# Substitutions in a minibinder against a DUF2116 family protein

The starting design was an 86-residue minibinder docked against a DUF2116 family Zn-ribbon domain-containing protein from Crocinitomicaceae.

Target sequence: MKAVICENCKEEFKGRSNKKFCSSSCKNQFHNQRNKEKNALFTALNRQLQRNYSVLNQTFDIYRSSPVKLEILEKQGFSTDYHTHNFNAPDGSRYVMIYDLGYKHAFDNQVQIVQMEVELN

Starting binder sequence: GAKDLMKKIRDIVDEAAKELGLDPKDVSVKVYVKDKDGKLVPLDSDDPSDVYFVLDNKNVTMKSALKLWLKVNKKIQKAIQEYFNQ

The predicted pose of the binder on its target:
């Protein structure tokens, strides 16, 4: 008879050394909580992508493809950690994209915003 | 495991790339996992708080890169969700 720690409630119980939970209730509670946590995995990503897109859109409306200091975007909540995809154009330019908007890096910590024309409607 | 997840993601991307007339070798996918403190942790971590992925394309048009992402993003999210819900 061994003392084992329940992974959910953290209390000792008597059981086989490979038993993880002291009861069906603790097993179900642990898995339900873990499922809730996993179902939330993309919430922060989606929020930051929406903010990044809004910042790019607003900045593009004003500056178009003129170089803009990255810190101006960052002060509006832009984060370079989150984007949807990158691509290297045949001319060697590398773009960081968020849906149909994106940017490339320029000198002096600036970015140039690009908009792809979307064939919708 | 983590290798099985990445294989499944690679298969999703390869199929979509071929359907779009793209060379699958020109597309890679990276998956990033962060803990509650925002630090990057391994894909097989027990304690993920945030997950994201990025497609990295070369030798493609801007339009093709977006079409590929639109075609695969929900399938990749579903695969990642299922991996962490086990």
């Amino acid at each position: 008879m061994k003392a084992v720690i329940c992974e959910n409630c953290k209390e000792e119980f008597k059981g086989r050394s490979n038993k993880k939970f002291c009861s069906s209730s603790c097993k179900n509670q642990f898995h339900n909580q873990r499922n809730k946590e996993k179902n939330a995995l993309f919430t922060a990503l989606n929020r930051q992508l929406q903010r990044n897109y809004s910042v790019l859109n607003q900045t593009f409306d004003i500056y178009r493809s003129s170089p803009v200091k990255l810190e101006i975007l960052e002060k509006q909540g832009f984060s370079t950690d989150y984007h949807t995809h990158n691509f290297n154009a045949p001319d060697g330019s590398r773009y960081v994209m968020i849906y149909d908007l994106g940017y490339k890096h320029a000198f002096d910590n600036q970015v140039q915003i690009v908009q792809m024309e979307v064939e919708l409607n | 495991g983590a290798k099985d997840l990445m294989k499944k993601i690679r298969d999703i991307v390869d199929e979509a790339a071929k359907e779009l007339g793209l060379d699958p070798k020109d597309v890679s996918v990276k998956v990033y996992v962060k803990d509650k403190d925002g630090k990057l942790v391994p894909l097989d971590s027990d304690d993920p708080s945030d997950v994201y992925f990025v497609l990295d394309n070369k030798n493609v048009t801007m339009k093709s890169a977006l079409k590929l992402w639109l075609k695969v993003n929900k399938k990749i999210q579903k695969a990642i969700q299922e991996y962490f819900n086990q």

The binder's third strand paired with the target strand spanning Thr84 to Asn88. Its second helix lay across target Phe87, Tyr99 and Met116 and reached a target helix at Phe42, while a binder loop sat beside target Leu41 and Tyr82. All structures and effects described here were computed, not measured.

## 1. Binder Lys78, second helix

Given aspartate in place of Lys78, the model expected binding to be essentially unaltered. Neither residue made a steady target contact, which probably explains why reversing the charge mattered so little. Lysine was kept.

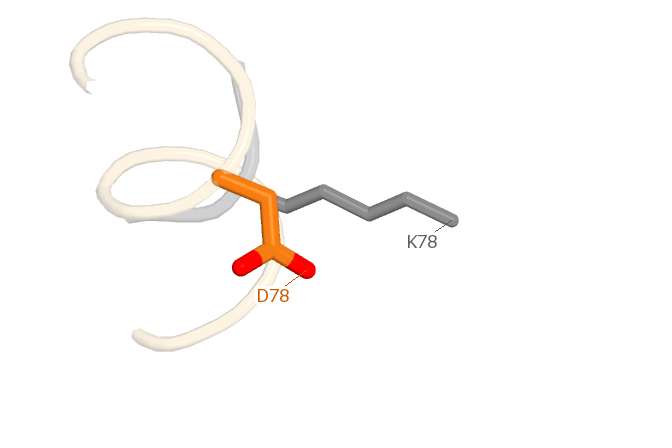
Aspartate (orange) in place of Lys78 (gray), with no target residue (blue in these close-ups) near enough to draw. Here and below, any dashes link polar atoms that lie close in one sampled model; a bond that most other predictions lack is treated as absent in the text.

## 2. Binder Lys34, first strand

Tryptophan in place of Lys34 was scored as detrimental to predicted binding. Lysine had formed a salt bridge with target Asp81, which an uncharged ring cannot reproduce. The variant could not be placed reliably, so that explanation is tentative.

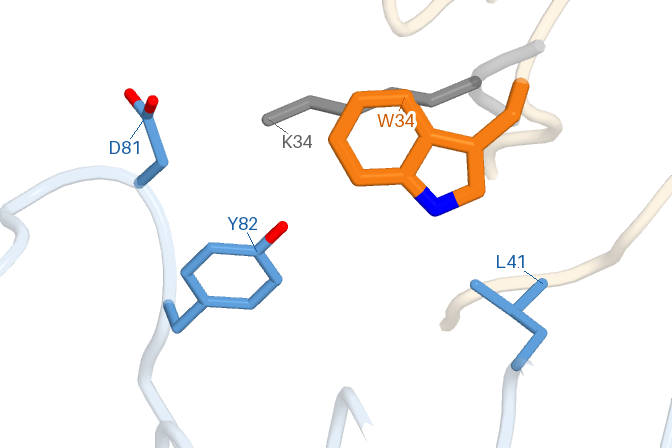
Tryptophan in place of Lys34, near target Leu41, Asp81 and Tyr82.

## 3. Binder Leu55, third strand

Tryptophan in place of Leu55 was modeled next, and it appeared to impair binding severely. Leucine's backbone had hydrogen-bonded to target Thr84 and Asn86. The variant's position was uncertain; its bulk may have disturbed the strand pairing.

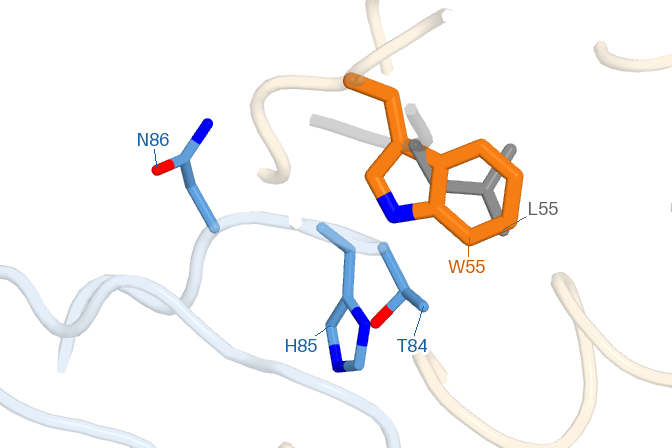
Tryptophan in place of Leu55, beside target Thr84, His85 and Asn86.

## 4. Binder Leu55, third strand

Against the best design so far, alanine in place of Leu55 likely lost heavily on predicted binding. It too lacked a dependable placement. Backbone bonds alone do not explain this, since alanine can make them. Leucine's size may have helped hold the strand in position.

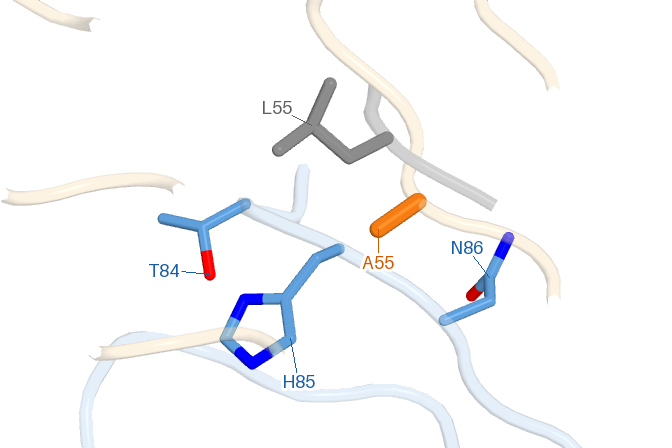
Alanine in place of Leu55, overlaid on the earlier pose beside target Thr84, His85 and Asn86.

## 5. Binder Ala65, second helix

Our model suggested that tyrosine in place of Ala65 greatly hindered recognition of the target. Alanine's methyl group had rested against target Phe87. No trustworthy complex emerged, perhaps because there was no room for a ring.

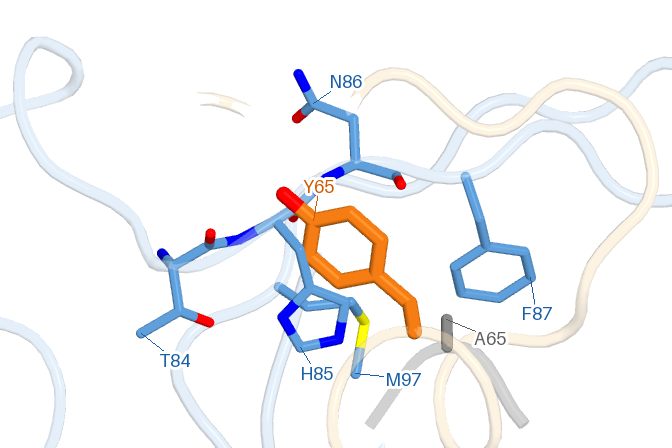
Tyrosine in place of Ala65, overlaid on the earlier pose near target His85, Phe87 and Met97.

## 6. Binder Asp56, third strand

Given tyrosine in place of Asp56, the model expected greatly diminished binding. Aspartate had formed a salt bridge with target Arg94. The variant did not dock convincingly, plausibly because that negative charge was gone.

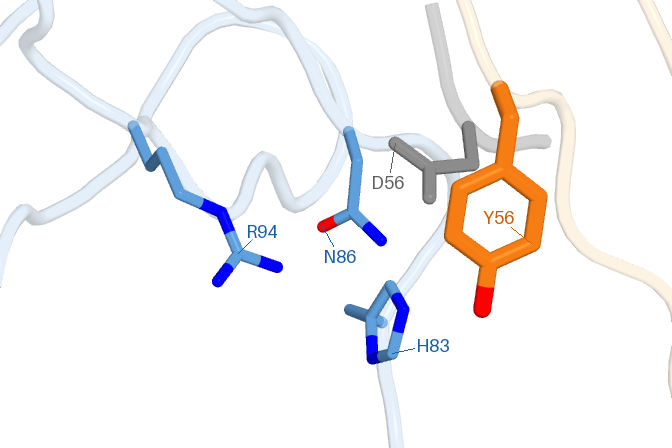
Tyrosine in place of Asp56, near target His83, Asn86 and Arg94.

## 7. Binder Gln81, second helix

Asparagine in place of Gln81 was scored as inconsequential for predicted binding. Both amides only grazed target Lys38, Asn39 and Phe42, with asparagine also brushing Leu41. Binder Lys58 gained contact with target Asn88, to no clear benefit, and glutamine stayed.

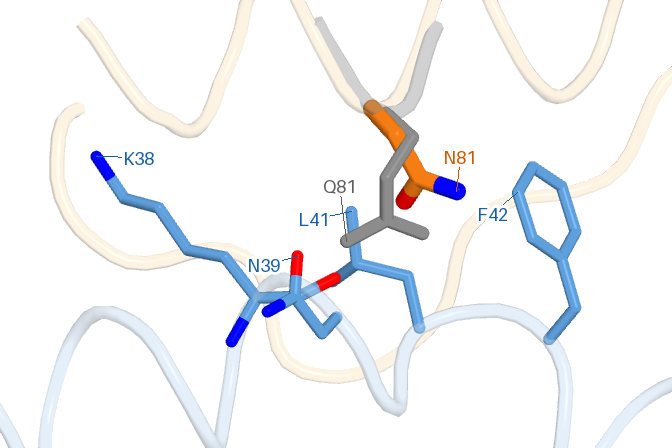
Asparagine in place of Gln81, near target Lys38, Asn39, Leu41 and Phe42.

## 8. Binder Asn57, third strand

Modeled with arginine in place of Asn57, binding appeared badly impaired. Asparagine had paired backbones with target Asn86 and Asn88, hydrogen-bonded through its side chain to the Asn86 backbone, and leaned on Phe87. The variant's placement was unresolved, but long, charged arginine probably could not mimic that compact fit.

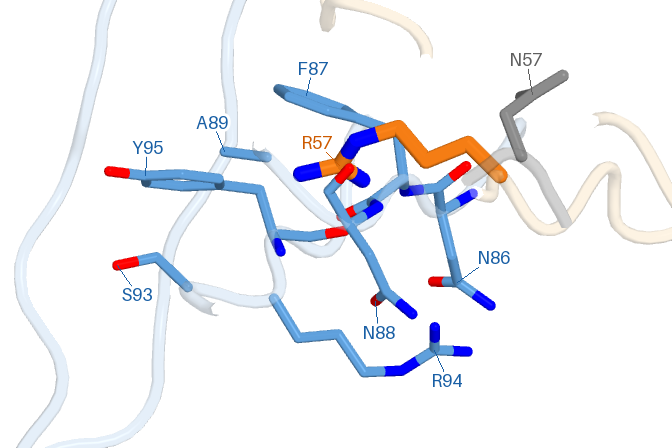
Arginine in place of Asn57, overlaid on the earlier pose near target Asn86, Phe87, Asn88 and Arg94.

## 9. Binder Tyr52, third strand

Against the best design so far, methionine in place of Tyr52 likely won on predicted binding. It kept tyrosine's contacts with target Leu45 and Tyr82 and added Asp81. Binder Phe53 also met target Phe42, and binder Gln81 met target Asn39. A flexible nonpolar chain may have let the surfaces settle closer. Met52 was carried forward.

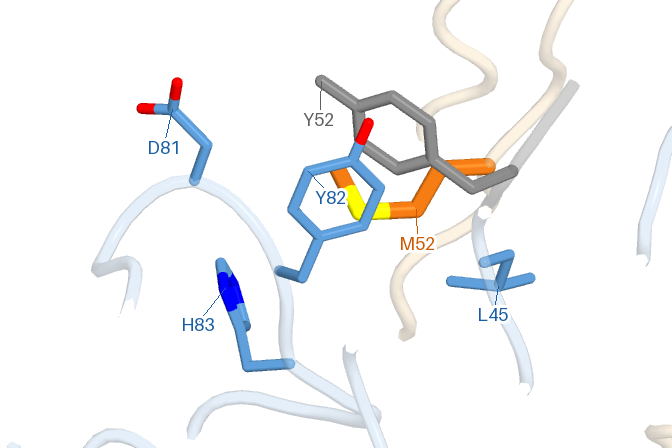
Methionine in place of Tyr52, among target Leu45, Asp81, Tyr82 and His83.

## 10. Binder Asn59, loop

Our model suggested that tyrosine in place of Asn59 hindered recognition. Tyrosine only skimmed target Asn88, as asparagine had in the Met52 design. Binder Lys34 gained a hydrogen bond to target Tyr82, but binder Phe53 left target Phe42, and binder Gln81 and Asn85 lost target Asn39. Local contacts did not explain these distant shifts.

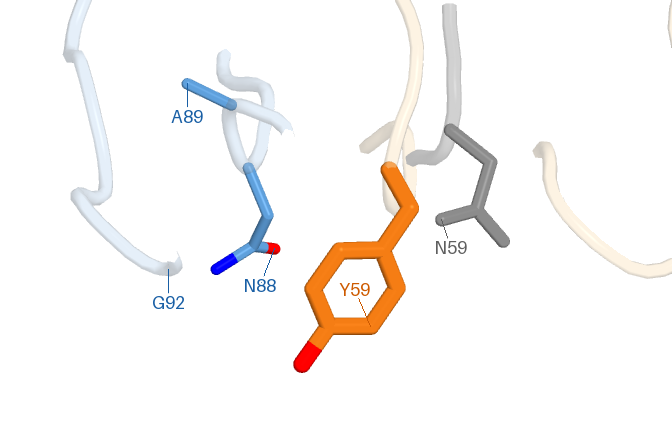
Tyrosine in place of Asn59, near target Asn88, Ala89 and Gly92.

## 11. Binder Gln77, second helix

Given isoleucine in place of Gln77, the model expected sharply diminished binding. Glutamine had lain against target Phe42. A nonpolar replacement might seem suitable there, yet it yielded no reliable complex, possibly because isoleucine's branched shape fitted poorly.

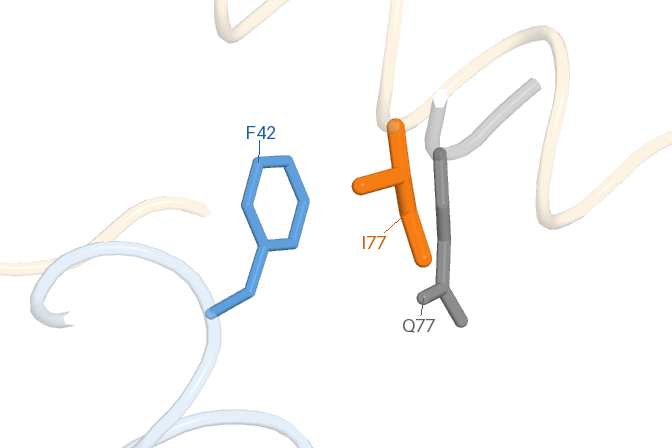
Isoleucine in place of Gln77, beside target Phe42.

## 12. Binder Trp69, second helix

Threonine in place of Trp69 was scored as detrimental to predicted binding. Tryptophan had covered target Thr84 and Tyr99, whereas threonine scarcely reached Thr84 and His85. Binder Leu70 picked up target Tyr99 and binder Asp50 settled against target Tyr82, but contacts with target Leu41 and Phe42 were lost. The broad ring probably helped seat the binder.

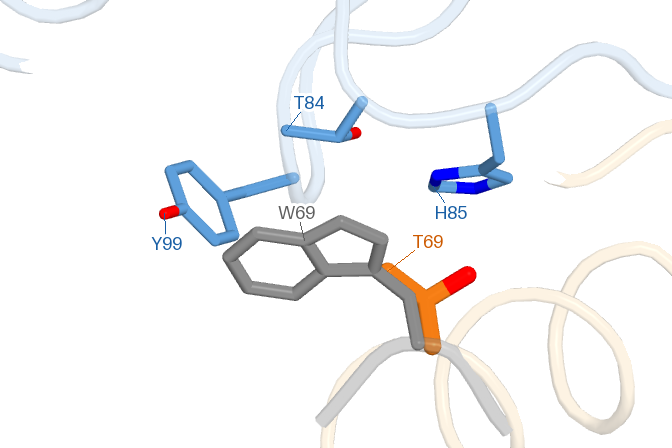
Threonine in place of Trp69, near target Thr84, His85 and Tyr99.

## 13. Binder Asp56, third strand

Serine in place of Asp56 was modeled here, and it appeared to impair binding severely. Like tyrosine, it left the docking uncertain. Since large and small neutral residues both fared badly, the charge pairing with target Arg94 seemed more important than size.

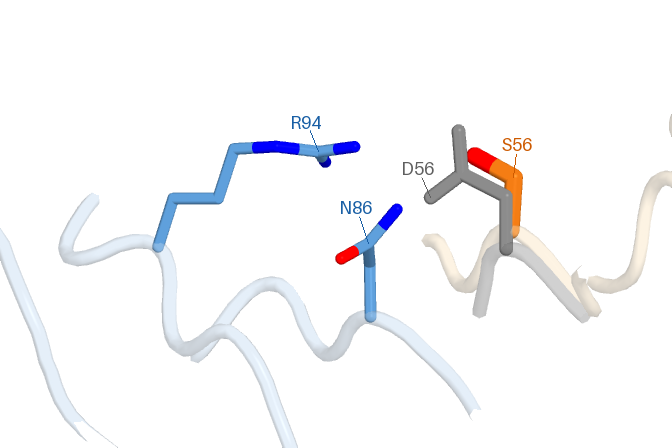
Serine in place of Asp56, overlaid on the earlier pose near target Asn86 and Arg94.

## 14. Binder Leu66, second helix

Against the best design so far, alanine in place of Leu66 likely lost by a wide margin on predicted binding. Leucine had nestled among target His85, Tyr99, Asp100 and Met116. The variant had no dependable placement; a lone methyl group presumably left that space unfilled.

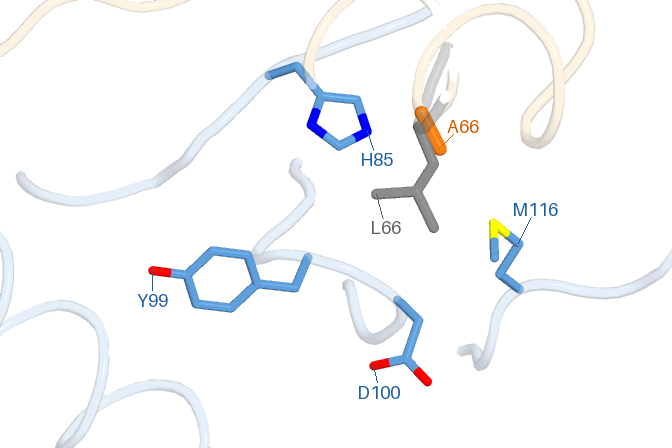
Alanine in place of Leu66, facing target His85, Tyr99, Asp100 and Met116.

## 15. Binder Ala65, second helix

Our model suggested that leucine in place of Ala65 greatly hindered recognition. Alanine's close contact with target Phe87 gave way to an uncertain arrangement. As with tyrosine, crowding was a plausible cause.

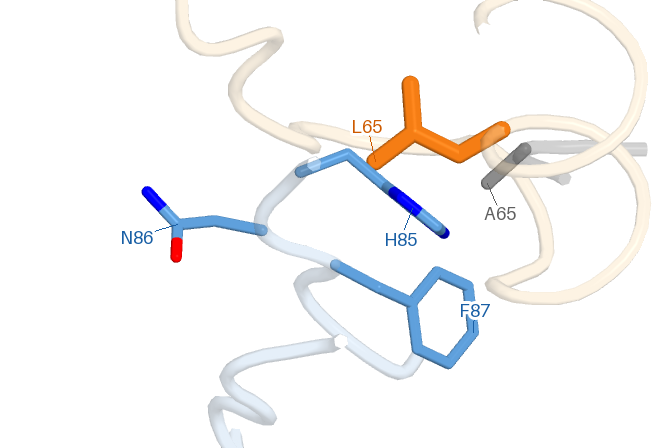
Leucine in place of Ala65, overlaid on the earlier pose beside target His85, Asn86 and Phe87.

## 16. Binder Ala65, second helix

Given valine in place of Ala65, the model expected much diminished binding. Even this modest enlargement prevented a convincing placement. Together, the substitutions here implied very little spare room against target Phe87.

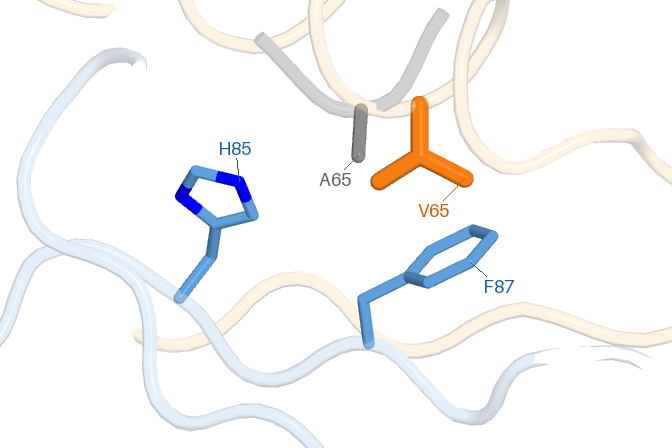
Valine in place of Ala65, beside target His85 and Phe87.

## 17. Binder Asp50, loop

Phenylalanine in place of Asp50 was scored as highly beneficial to predicted binding. Aspartate had hydrogen-bonded to target Tyr82; phenylalanine lay against Ala44, Leu45 and Tyr82, a largely nonpolar patch that probably suited a ring better than a charge. Binder Lys34 gained a hydrogen bond and side-chain contact with target Tyr82, and binder Leu40 reached target Asp81. Some contacts with target Leu41 and Asn39 were lost. Phe50 was carried forward.

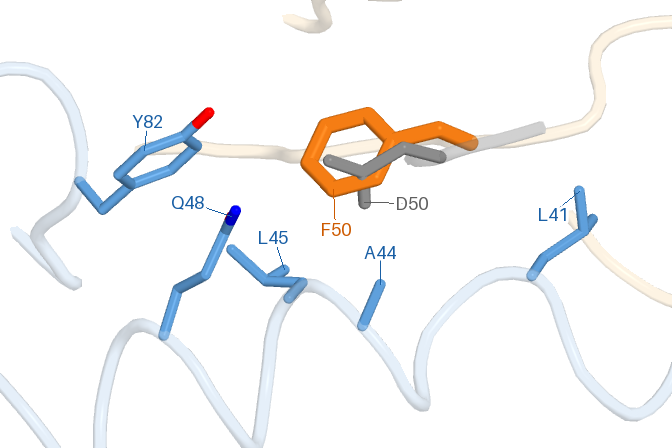
Phenylalanine in place of Asp50, among target Leu41, Ala44, Leu45, Gln48 and Tyr82.

## The resulting design

The best design overall combined Met52 and Phe50. Its interface was confidently modeled, and its predicted binding was far better than that of the starting design.

Final binder sequence: GAKDLMKKIRDIVDEAAKELGLDPKDVSVKVYVKDKDGKLVPLDSDDPSFVMFVLDNKNVTMKSALKLWLKVNKKIQKAIQEYFNQ

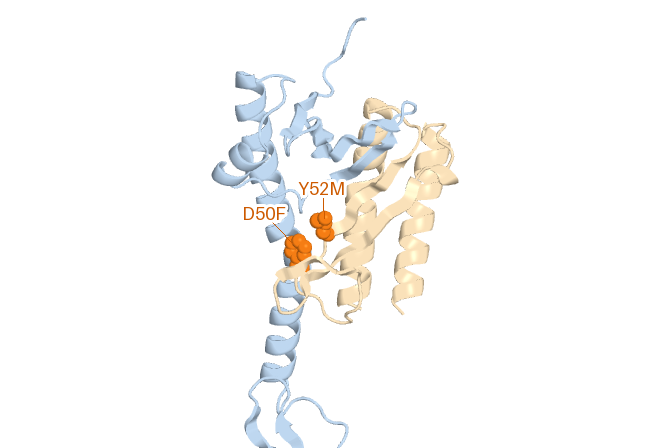
The final complex, with the target pale blue, the binder pale orange and the changed side chains as orange spheres.

## What this target wants from a binder

The predictions favored nonpolar coverage around target Leu45 and Tyr82, with an aromatic ring at binder position 50 and flexible methionine at 52. They also favored preserving the strand pairing along target Thr84 to Asn88, with leucine at binder position 55, a compact amide at 57, and a negative charge at 56 facing target Arg94.

Along the binder's second helix, the preferred side chains were tiny Ala65 against target Phe87, space-filling Leu66 and broad Trp69 near target Tyr99, and Gln77 beside target Phe42. The predictions argued against enlarging Ala65, shrinking Leu66 or Trp69, neutralizing Asp56, branching position 77, or placing the large rings tried at 34, 55 and 59. Binder positions 78 and 81 tolerated the substitutions tried, with no predicted gain.